Reading an antibody interface on an archaeal UPF0147 protein

A tryptophan on one of this target's helices offers a binder a broad aromatic face, with an arginine about one turn away. The target is a UPF0147 family protein from Archaea, possibly a single domain of it, and the binder is an antibody Fv.

Target: MRMEVEEVIDALNELGEDSSVPKNVKRKISEMINNLKSDKDLSLKVNKSLSDLDDISNDVNIPTFVRTQIWGVASMLEKLE

Starting design: VH: EVKLHQSGAELVNPGASVKISCKAPGYSIAKYWMEWVKQRPGHGLEWIGEIYPEKDYTNYNEKFKDKATFTADTSSNTAYMQLSSLTSDDSAVYYCAKAPKMYWGQGTTVTVSS VL: DIELTQSPSSMYASLGERVTITCKASQDIGKGLNWFQQKPGKSPKTLIYHMSILEDGVPSRFSGSGSGQDYSLIISSLEFEDMGIYYCLQLYELPFTFGGGTKLELK

Predicted structure:
């Protein structure tokens, strides 16, 4: 099945609503959602989002489940292209 | 393609140490968590812990905290697990696996002589 | 620690049959669940990660789903090559933990 941008946005929204996700991570998630909803070229949006997710996953202070969700979103983004 | 190649089988004496290598010729290990797993018949699979090579971050299962030590050498693209003070309970097949999709190495059999 | 309870522990199935293997988590683990297959004397092979994402090269007859704390691996039409032991693995919370396995044998 082909992955759609809306599926990625849904996953990001679900993660951003979780009360145990740090505030700075929630803000970054919101920025990624706005970027993905923009009318820029798909590859540009995907590359920016993957870079942002990599930055979040390198933060040693995030809960393990956030890292797991970030891994999932990154994998979805890779399947868009 | 992700391929993990582990070092060969080990037959060792009780009380000795062994160092298992996990080489990743198909990707750079630097920015990916590498998981280590123990498998014994009748005991299933047990997560030993993980390492993030670029930052040298490690997490150990409490059961293995005094047994296993993880290192990595990004210049040779190889992760290592050292097992110390070996007993017969340490006889098992040991795997490395690339998180998060869990691309598994071929396994390394360690046999501790009685 | 999060306990994963797989069922059944073993089963027989015929070629072409729909097979469902379940994994129940002791707490909510979201989508932090993988499925993998292991054949005798071989290393594990990941089938599904992040609950429902199919690994590259894995046949489309495999799928994964979840509701609440119950997770399922589904083989829509069993093939001879699908024999082996199936495990779930949670990557939600440390320590990562495995299900006990489900042995799938040809009837």
């Amino acid at each position: 099945m082909r992955m759609e941008v809306e599926e990625v946005i849904d996953a990001l929204n679900e993660l951003g609503e979780d009360s145990s996700v740090p505030k700075n991570v929630k803000r970054k998630i919101s920025e990624m959602i706005n970027n993905l909803k923009s009318d820029k070229d798909l590859s540009l949006k995907v590359n920016k989002s993957l870079s942002d997710l990599d930055d979040i996953s390198n933060d040693v202070n995030i809960p393990t489940f956030v890292r797991t969700q970030i891994w999932g979103v990154a994998s979805m983004l890779e399947k868009l292209e | 393609e992700v391929k993990l190649h582990q070092s060969g089988a080990e037959l060792v004496n009780p009380g000795a140490s062994v160092k298992i290598s996990c080489k990743a010729p198909g990707y750079s290990i630097a920015k990916y968590w590498m998981e280590w797993v123990k498998q014994r018949p009748g005991h299933g699979l047990e997560w030993i812990g993980e390492i993030y090579p670029e930052k040298d971050y490690t997490n150990y299962n409490e059961k293995f905290k005094d047994k296993a030590t993880f290192t990595a050498d990004t210049s040779s693209n190889t992760a290592y697990m050292q097992l110390s003070s070996l007993t017969s309970d340490d006889s098992a097949v040991y795997y490395c696996a690339k998180a998060p999709k869990m691309y598994w190495g071929q396994g390394t059999t360690v046999t501790v002589s009685s | 620690d999060i306990e994963l309870t797989q069922s059944p522990s073993s089963m027989y199935a015929s070629l072409g049959e729909r097979v469902t293997i379940t994994c129940k988590a002791s707490q909510d683990i979201g989508k932090g669940l993988n499925w993998f297959q292991q054949k005798p004397g071989k290393s594990p092979k990941t089938l599904i990660y992040h609950m429902s994402i199919l690994e590259d090269g894995v046949p489309s007859r495999f799928s994964g789903s979840g509701s609440g704390q119950d997770y399922s691996l589904i083989i829509s039409s069993l093939e001879f090559e699908d024999m082996g032991i199936y495990y779930c693995l949670q990557l939600y919370e440390l320590p990562f933990t495995f299900g006990g396995g489900t042995k799938l044998e040809l009837k």

Numbering is sequential along each chain. Binder residues carry VH or VL, and all others belong to the target. Every structure and outcome here is computed, with nothing measured in a laboratory.

At the start, VH W33, VH A99 and VH P100 gather around W71, and VH E50 forms a salt bridge with R67. VH CDR2 reaches N58 and V60, while VL follows the helix from T64 to K79. Each step makes two substitutions in the incumbent, the best design so far, and is judged against it.

1. Problem: What do VH P100M and VL L91H do to the starting design? Solution: The modelled interface deteriorates. VH P100 lay against W71 and VL L91 made a backbone hydrogen bond to T68, but the variant cannot be placed reliably. Replacing a rigid proline with flexible methionine may loosen CDR3, though the histidine could equally be responsible. The starting design stays.

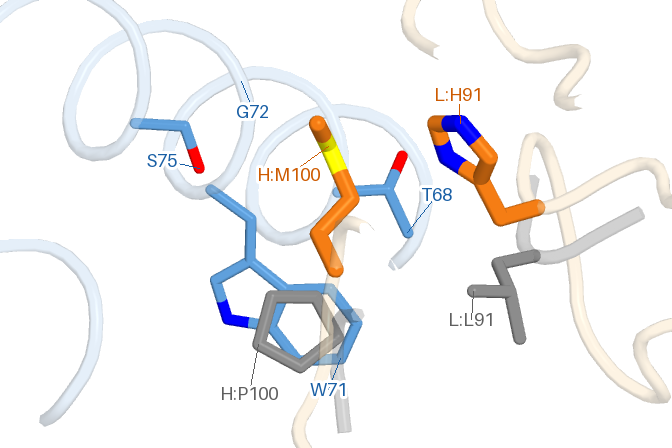
VH P100M and VL L91H near T68, W71, G72 and S75, with old side chains in gray, new ones in orange and target residues in blue. In every panel, a dashed line is a polar contact in that particular model; a bond that most other predictions lack is treated as absent in the text.

2. Problem: How does the design respond to VH W33Y and VL L91Q? Solution: Predicted affinity is higher, and both are carried forward. VH Y33 keeps the tryptophan's contacts with R67 and W71 and adds a hydrogen bond to R67, plausibly because it combines a ring with a hydroxyl. VL Q91 retains the backbone bond to T68. Nearby, VL Y49 now meets W71 and VL H50 meets T68. The credit belongs to the pair.

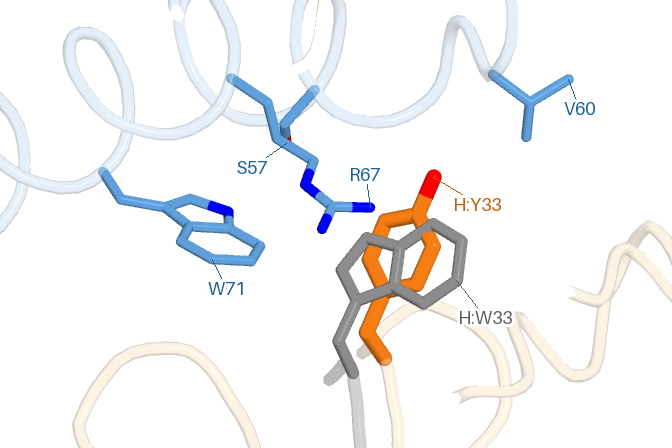
VH W33Y with S57, V60, R67 and W71.

3. Problem: What follows from VL I53V and VL L94V? Solution: The variant is predicted to bind more weakly, so the incumbent stands. VL I53 spanned S75 and K79, whereas valine reaches only K79. VL V94 just grazes T64, where leucine rested, and VL H50 loses T68. Each side chain is a carbon shorter, which probably leaves the surfaces less snugly matched.

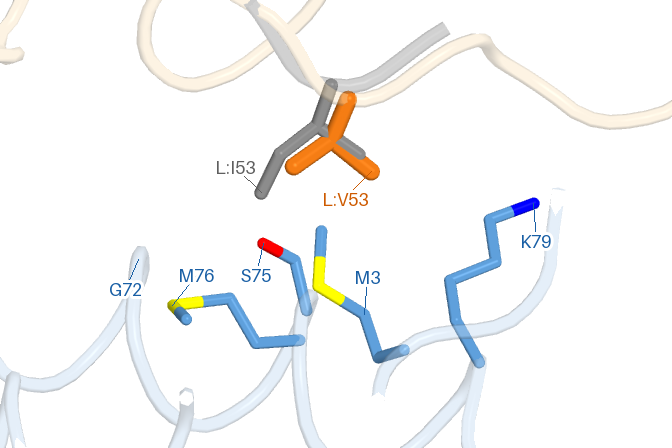
VL I53V with M3, G72, S75, M76 and K79.

4. Problem: What is the effect of VH Y33F with VH K55Y? Solution: Predicted affinity is much lower, and neither is kept. Phenylalanine lacks the hydroxyl available for bonding to R67. Tyrosine replaces a lysine that bonded to the N58 backbone and lay along V60. Either change could matter, but no trustworthy arrangement emerges to show the new contacts.

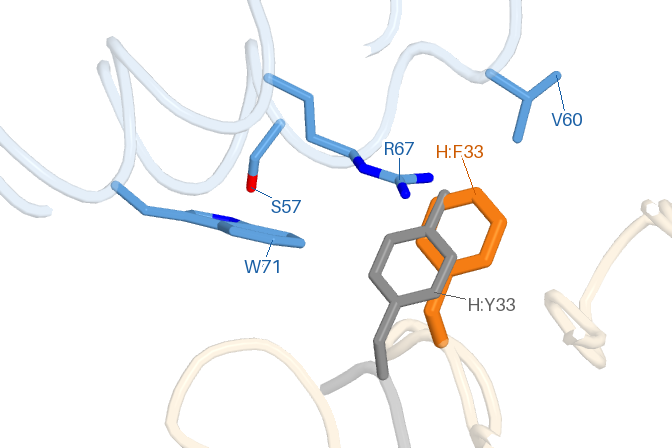
VH Y33F with S57, V60, R67 and W71.

5. Problem: How do VH Y33M and VL E93Y fare? Solution: The modelled interface deteriorates sharply, and both are dropped. Methionine offers neither the ring that met R67 and W71 nor a hydroxyl. VL E93 only brushed T64, which makes the VH change the likelier cause, although the complex is too uncertain to confirm this.

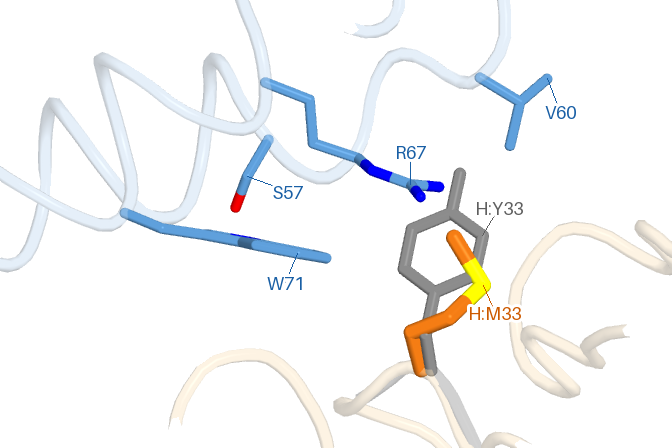
VH Y33M, laid onto the earlier design's pose, with S57, V60, R67 and W71.

6. Problem: What happens with VH K55M and VH P100F? Solution: Together they are predicted to weaken binding greatly, and the incumbent remains. Methionine resembles lysine in shape but lacks the amine to donate a hydrogen bond to the N58 backbone. Phenylalanine puts a bulky ring where compact proline met W71. With no dependable placement, both explanations are tentative.

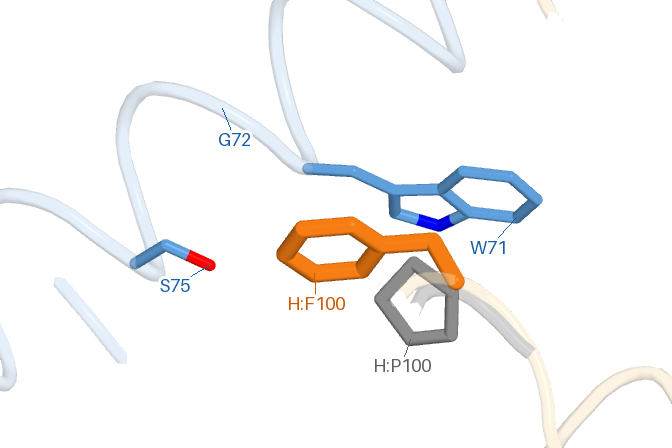
VH P100F, laid onto the earlier design's pose, with W71, G72 and S75.

7. Problem: Where do VL L94D and VL F96L lead? Solution: Predicted affinity falls steeply, so both are discarded. Aspartate brings a charge, costly to bury, to the spot where leucine covered T64. VL F96 only skimmed T64 and R67, but this position commonly supports the junction between VH and VL. The variant's own contacts are unresolved.

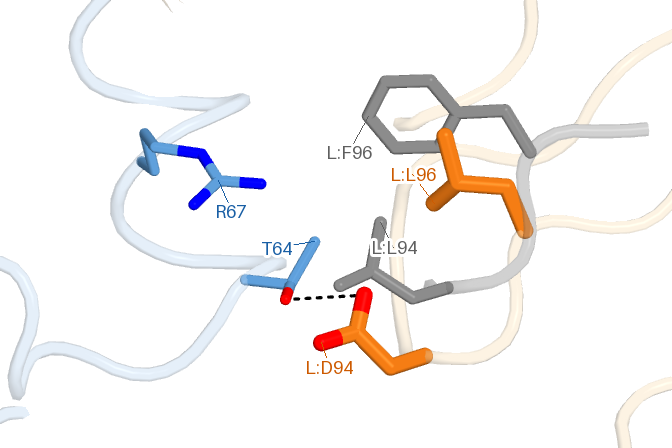
VL L94D and VL F96L with T64 and R67.

8. Problem: What comes of VH Y33F with VL Q91L? Solution: The pair is predicted to weaken binding and is set aside. VH F33 still lies against R67 but loses the hydrogen bond and the W71 contact, and VL H50 loses T68. VL L91 keeps the backbone bond to T68. The losses point toward the tyrosine, although the return to leucine may contribute.

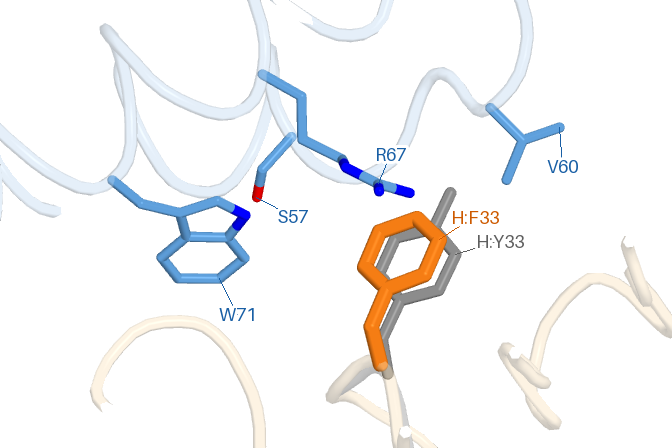
VH Y33F with S57, V60, R67 and W71.

9. Problem: How does the interface take VH K101Y and VL F96Q? Solution: The variant is predicted to bind far more weakly, and the incumbent holds. Neutral tyrosine cannot replace the salt bridge from VH K101 to E78. Glutamine removes the ring near T64 and R67, perhaps unsettling its surroundings. The model finds no convincing fit, leaving the cause open.

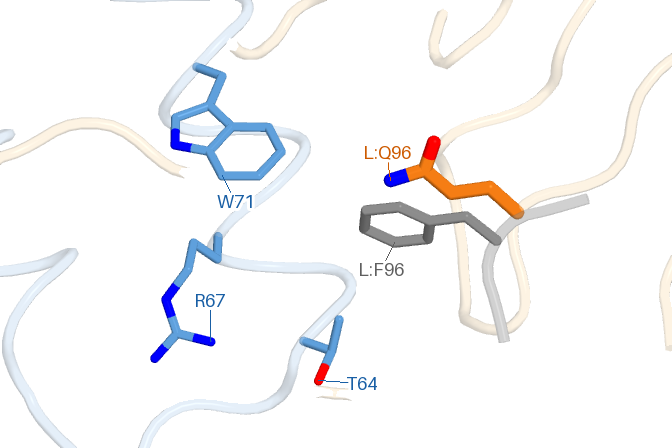
VL F96Q with T64, R67 and W71.

10. Problem: What results from VL Y49S and VL Q91S? Solution: Predicted affinity is about the same, and the incumbent is retained. VL S49 gives up the tyrosine's contact with W71 and scarcely reaches S75. VL S91 still bonds to T68, as a backbone interaction allows. VH Y33 loses its hydrogen bond to R67, and VL H50 loses T68. The contacts do not explain why this costs so little, but they caution against treating that R67 bond as essential.

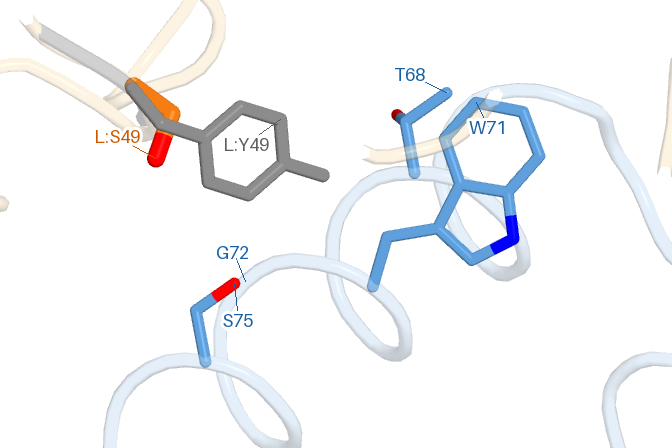
VL Y49S with T68, W71, G72 and S75.

11. Problem: What do VL G32H and VL F96W bring? Solution: The modelled interface deteriorates severely, and neither is adopted. VL G32 lightly touched T68, as VL F96 did T64 and R67. Both replacements are larger, so crowding is plausible, but the variant's position is too doubtful to show a clash.

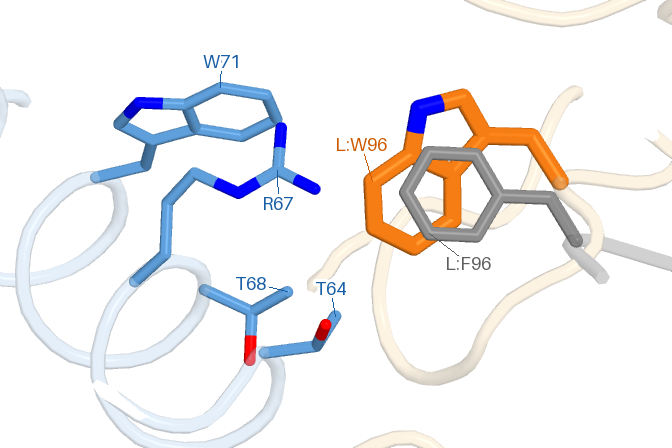
VL F96W with T64, R67, T68 and W71.

12. Problem: How do VL G30K and VL Y49H compare with the incumbent? Solution: The modelled interface improves, and both are kept. VL G30 had no steady contact, while lysine forms a salt bridge with D18 and a backbone hydrogen bond to Q69. In the framework, VL H49 keeps a ring against W71 and turns the S75 contact into a hydrogen bond. VL Q91 gains W71 as VL H50 loses T68. Better polar pairing at either site could account for the gain.

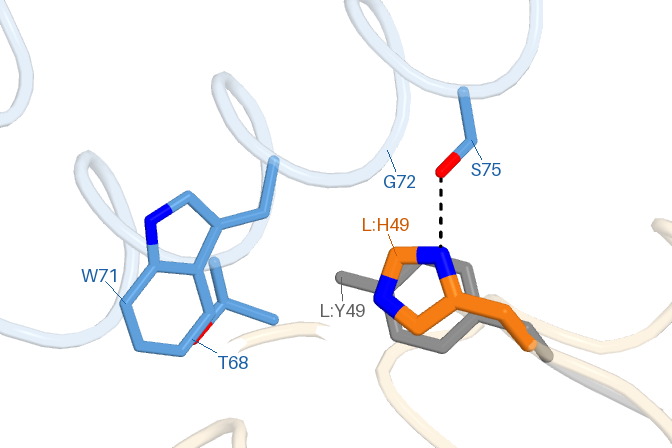
VL Y49H with T68, W71, G72 and S75.

13. Problem: What changes with VL K30H and VL L94Y? Solution: Predicted affinity is far lower, so both are rejected. Histidine, shorter and mostly neutral, keeps the Q69 backbone bond but loses D18. VL Y94 stays against T64 and adds a hydrogen bond to R67. However, VH K55 loses its bond to N58, and VL Y92 its backbone bond to F65. The larger ring may buy its new contact by shifting the wider interface.

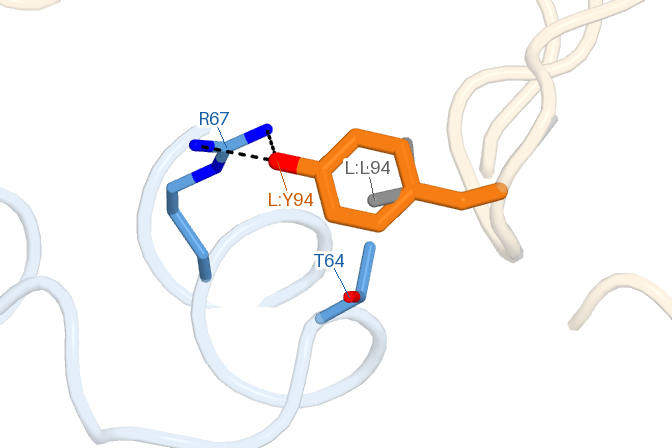
VL L94Y with T64 and R67.

14. Problem: What is the outcome of VH A99P and VH P100F? Solution: This variant is predicted to bind more weakly and goes no further. Both positions still meet W71, VH F100 extends to T68 and G72, and VL F96 settles against T64. Yet VL H49 and VL Q91 lose W71, and VL L54 loses its backbone bond to K79. The reshaped loop seems to displace useful VL contacts.

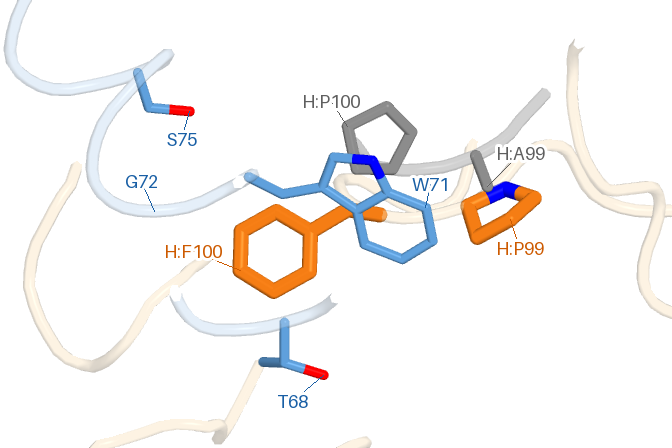
VH P100F and VH A99P with T68, W71, G72 and S75.

15. Problem: How do VH K101H and VL I53R perform? Solution: They are predicted to weaken binding substantially, leaving the incumbent in place. Histidine trades the E78 salt bridge for a glancing contact. VL I53 covered S75, M76 and K79, but arginine keeps only M76, possibly repelled by the positive K79. VH K55 also loses its N58 bond, while VL F96 gains contact with T64.

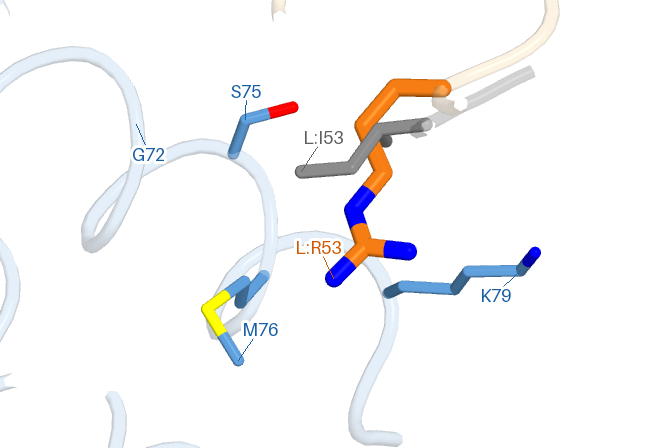
VL I53R with G72, S75, M76 and K79.

16. Problem: What do VL G32A and VL Y92H produce? Solution: The variant is predicted to bind more tightly and becomes the incumbent. VL A32 brushes Q69 as well as T68, which glycine already touched lightly. VL H92 stays against F65 but loses the tyrosine's backbone bond to it. These contacts do not readily explain the gain, though alanine may steady its loop.

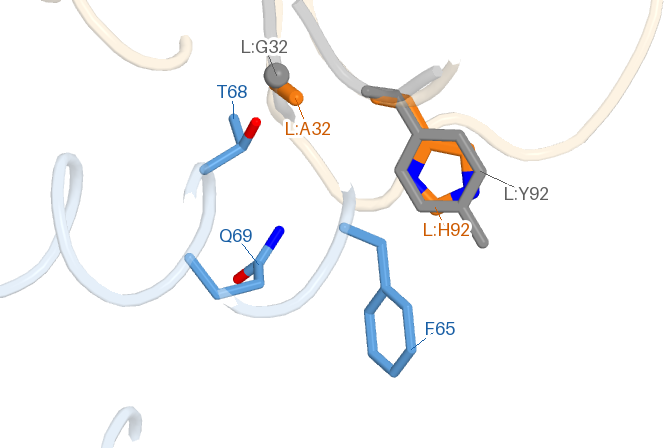
VL Y92H and VL G32A with F65, T68 and Q69.

17. Problem: What difference do VH Y57F and VL H49F make? Solution: Predicted affinity is essentially unchanged, and the incumbent stays. VH F57 covers V60 as tyrosine did, suggesting that the hydroxyl is dispensable. VL F49 touches W71 and S75 without the histidine's hydrogen bond. VH K101 now bonds to S75 and VL H50 regains T68, while VL Q91 loses W71. These exchanges may cancel out.

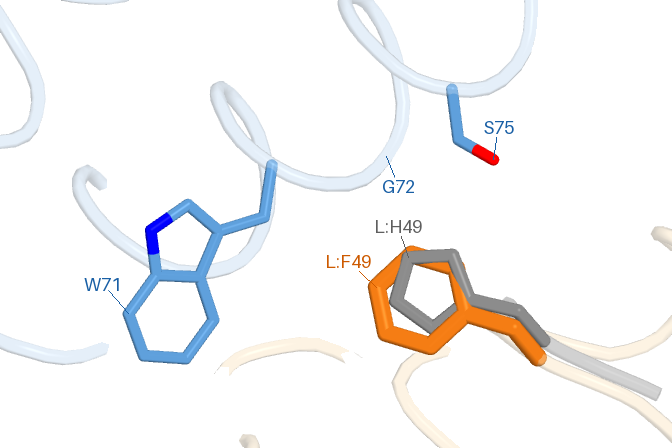
VL H49F with W71, G72 and S75.

The best design comes from step 16. It carries VH W33Y and VL G30K, G32A, Y49H, L91Q and Y92H. Its interface is modelled with confidence, and its predicted affinity is far higher than at the start.

Final design: VH: EVKLHQSGAELVNPGASVKISCKAPGYSIAKYYMEWVKQRPGHGLEWIGEIYPEKDYTNYNEKFKDKATFTADTSSNTAYMQLSSLTSDDSAVYYCAKAPKMYWGQGTTVTVSS VL: DIELTQSPSSMYASLGERVTITCKASQDIKKALNWFQQKPGKSPKTLIHHMSILEDGVPSRFSGSGSGQDYSLIISSLEFEDMGIYYCLQQHELPFTFGGGTKLELK

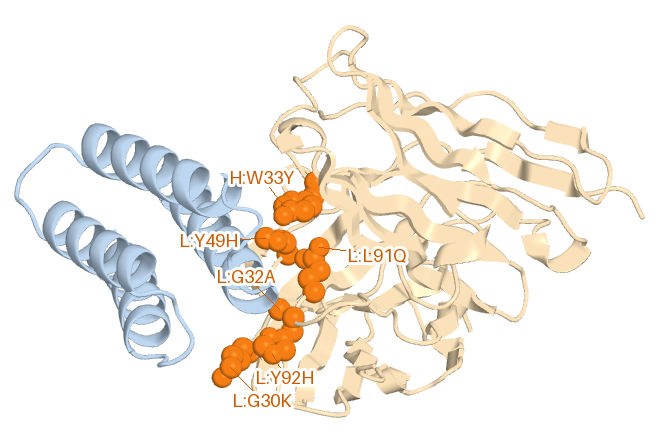
The final complex, with the target in pale blue, the binder in pale orange and side chains that differ from the start as orange spheres.

Because substitutions came in pairs, preferences at single positions are inferences. At the centre, the predictions favor surrounding W71 with compact VH A99 and VH P100, tyrosine at VH 33, and VL H49 and VL Q91. R67 is served by that same tyrosine and the acidic VH E50.

Toward the edges, they favor lysine at VH 55 for the N58 backbone and at VH 101 for E78, with VL D56 opposite K79. VL K30 keeps its backbone bond to Q69, although its D18 salt bridge is absent from the final model. Rings suit VH 52 and VH 57 beside V60, VL 50 beside Q69 and G72, and VL 92 beside F65. Isoleucine at VL 53 covers S75, M76 and K79, leucine at VL 94 covers T64, and alanine fits at VL 32.

The predictions disfavor extra bulk at VH 100, phenylalanine or methionine at VH 33, loss of either VH lysine, and shortened or charged side chains at VL 53 and VL 94. They also favor leaving VL F96 alone, since every pair that replaced it fared much worse despite its light contact with the target.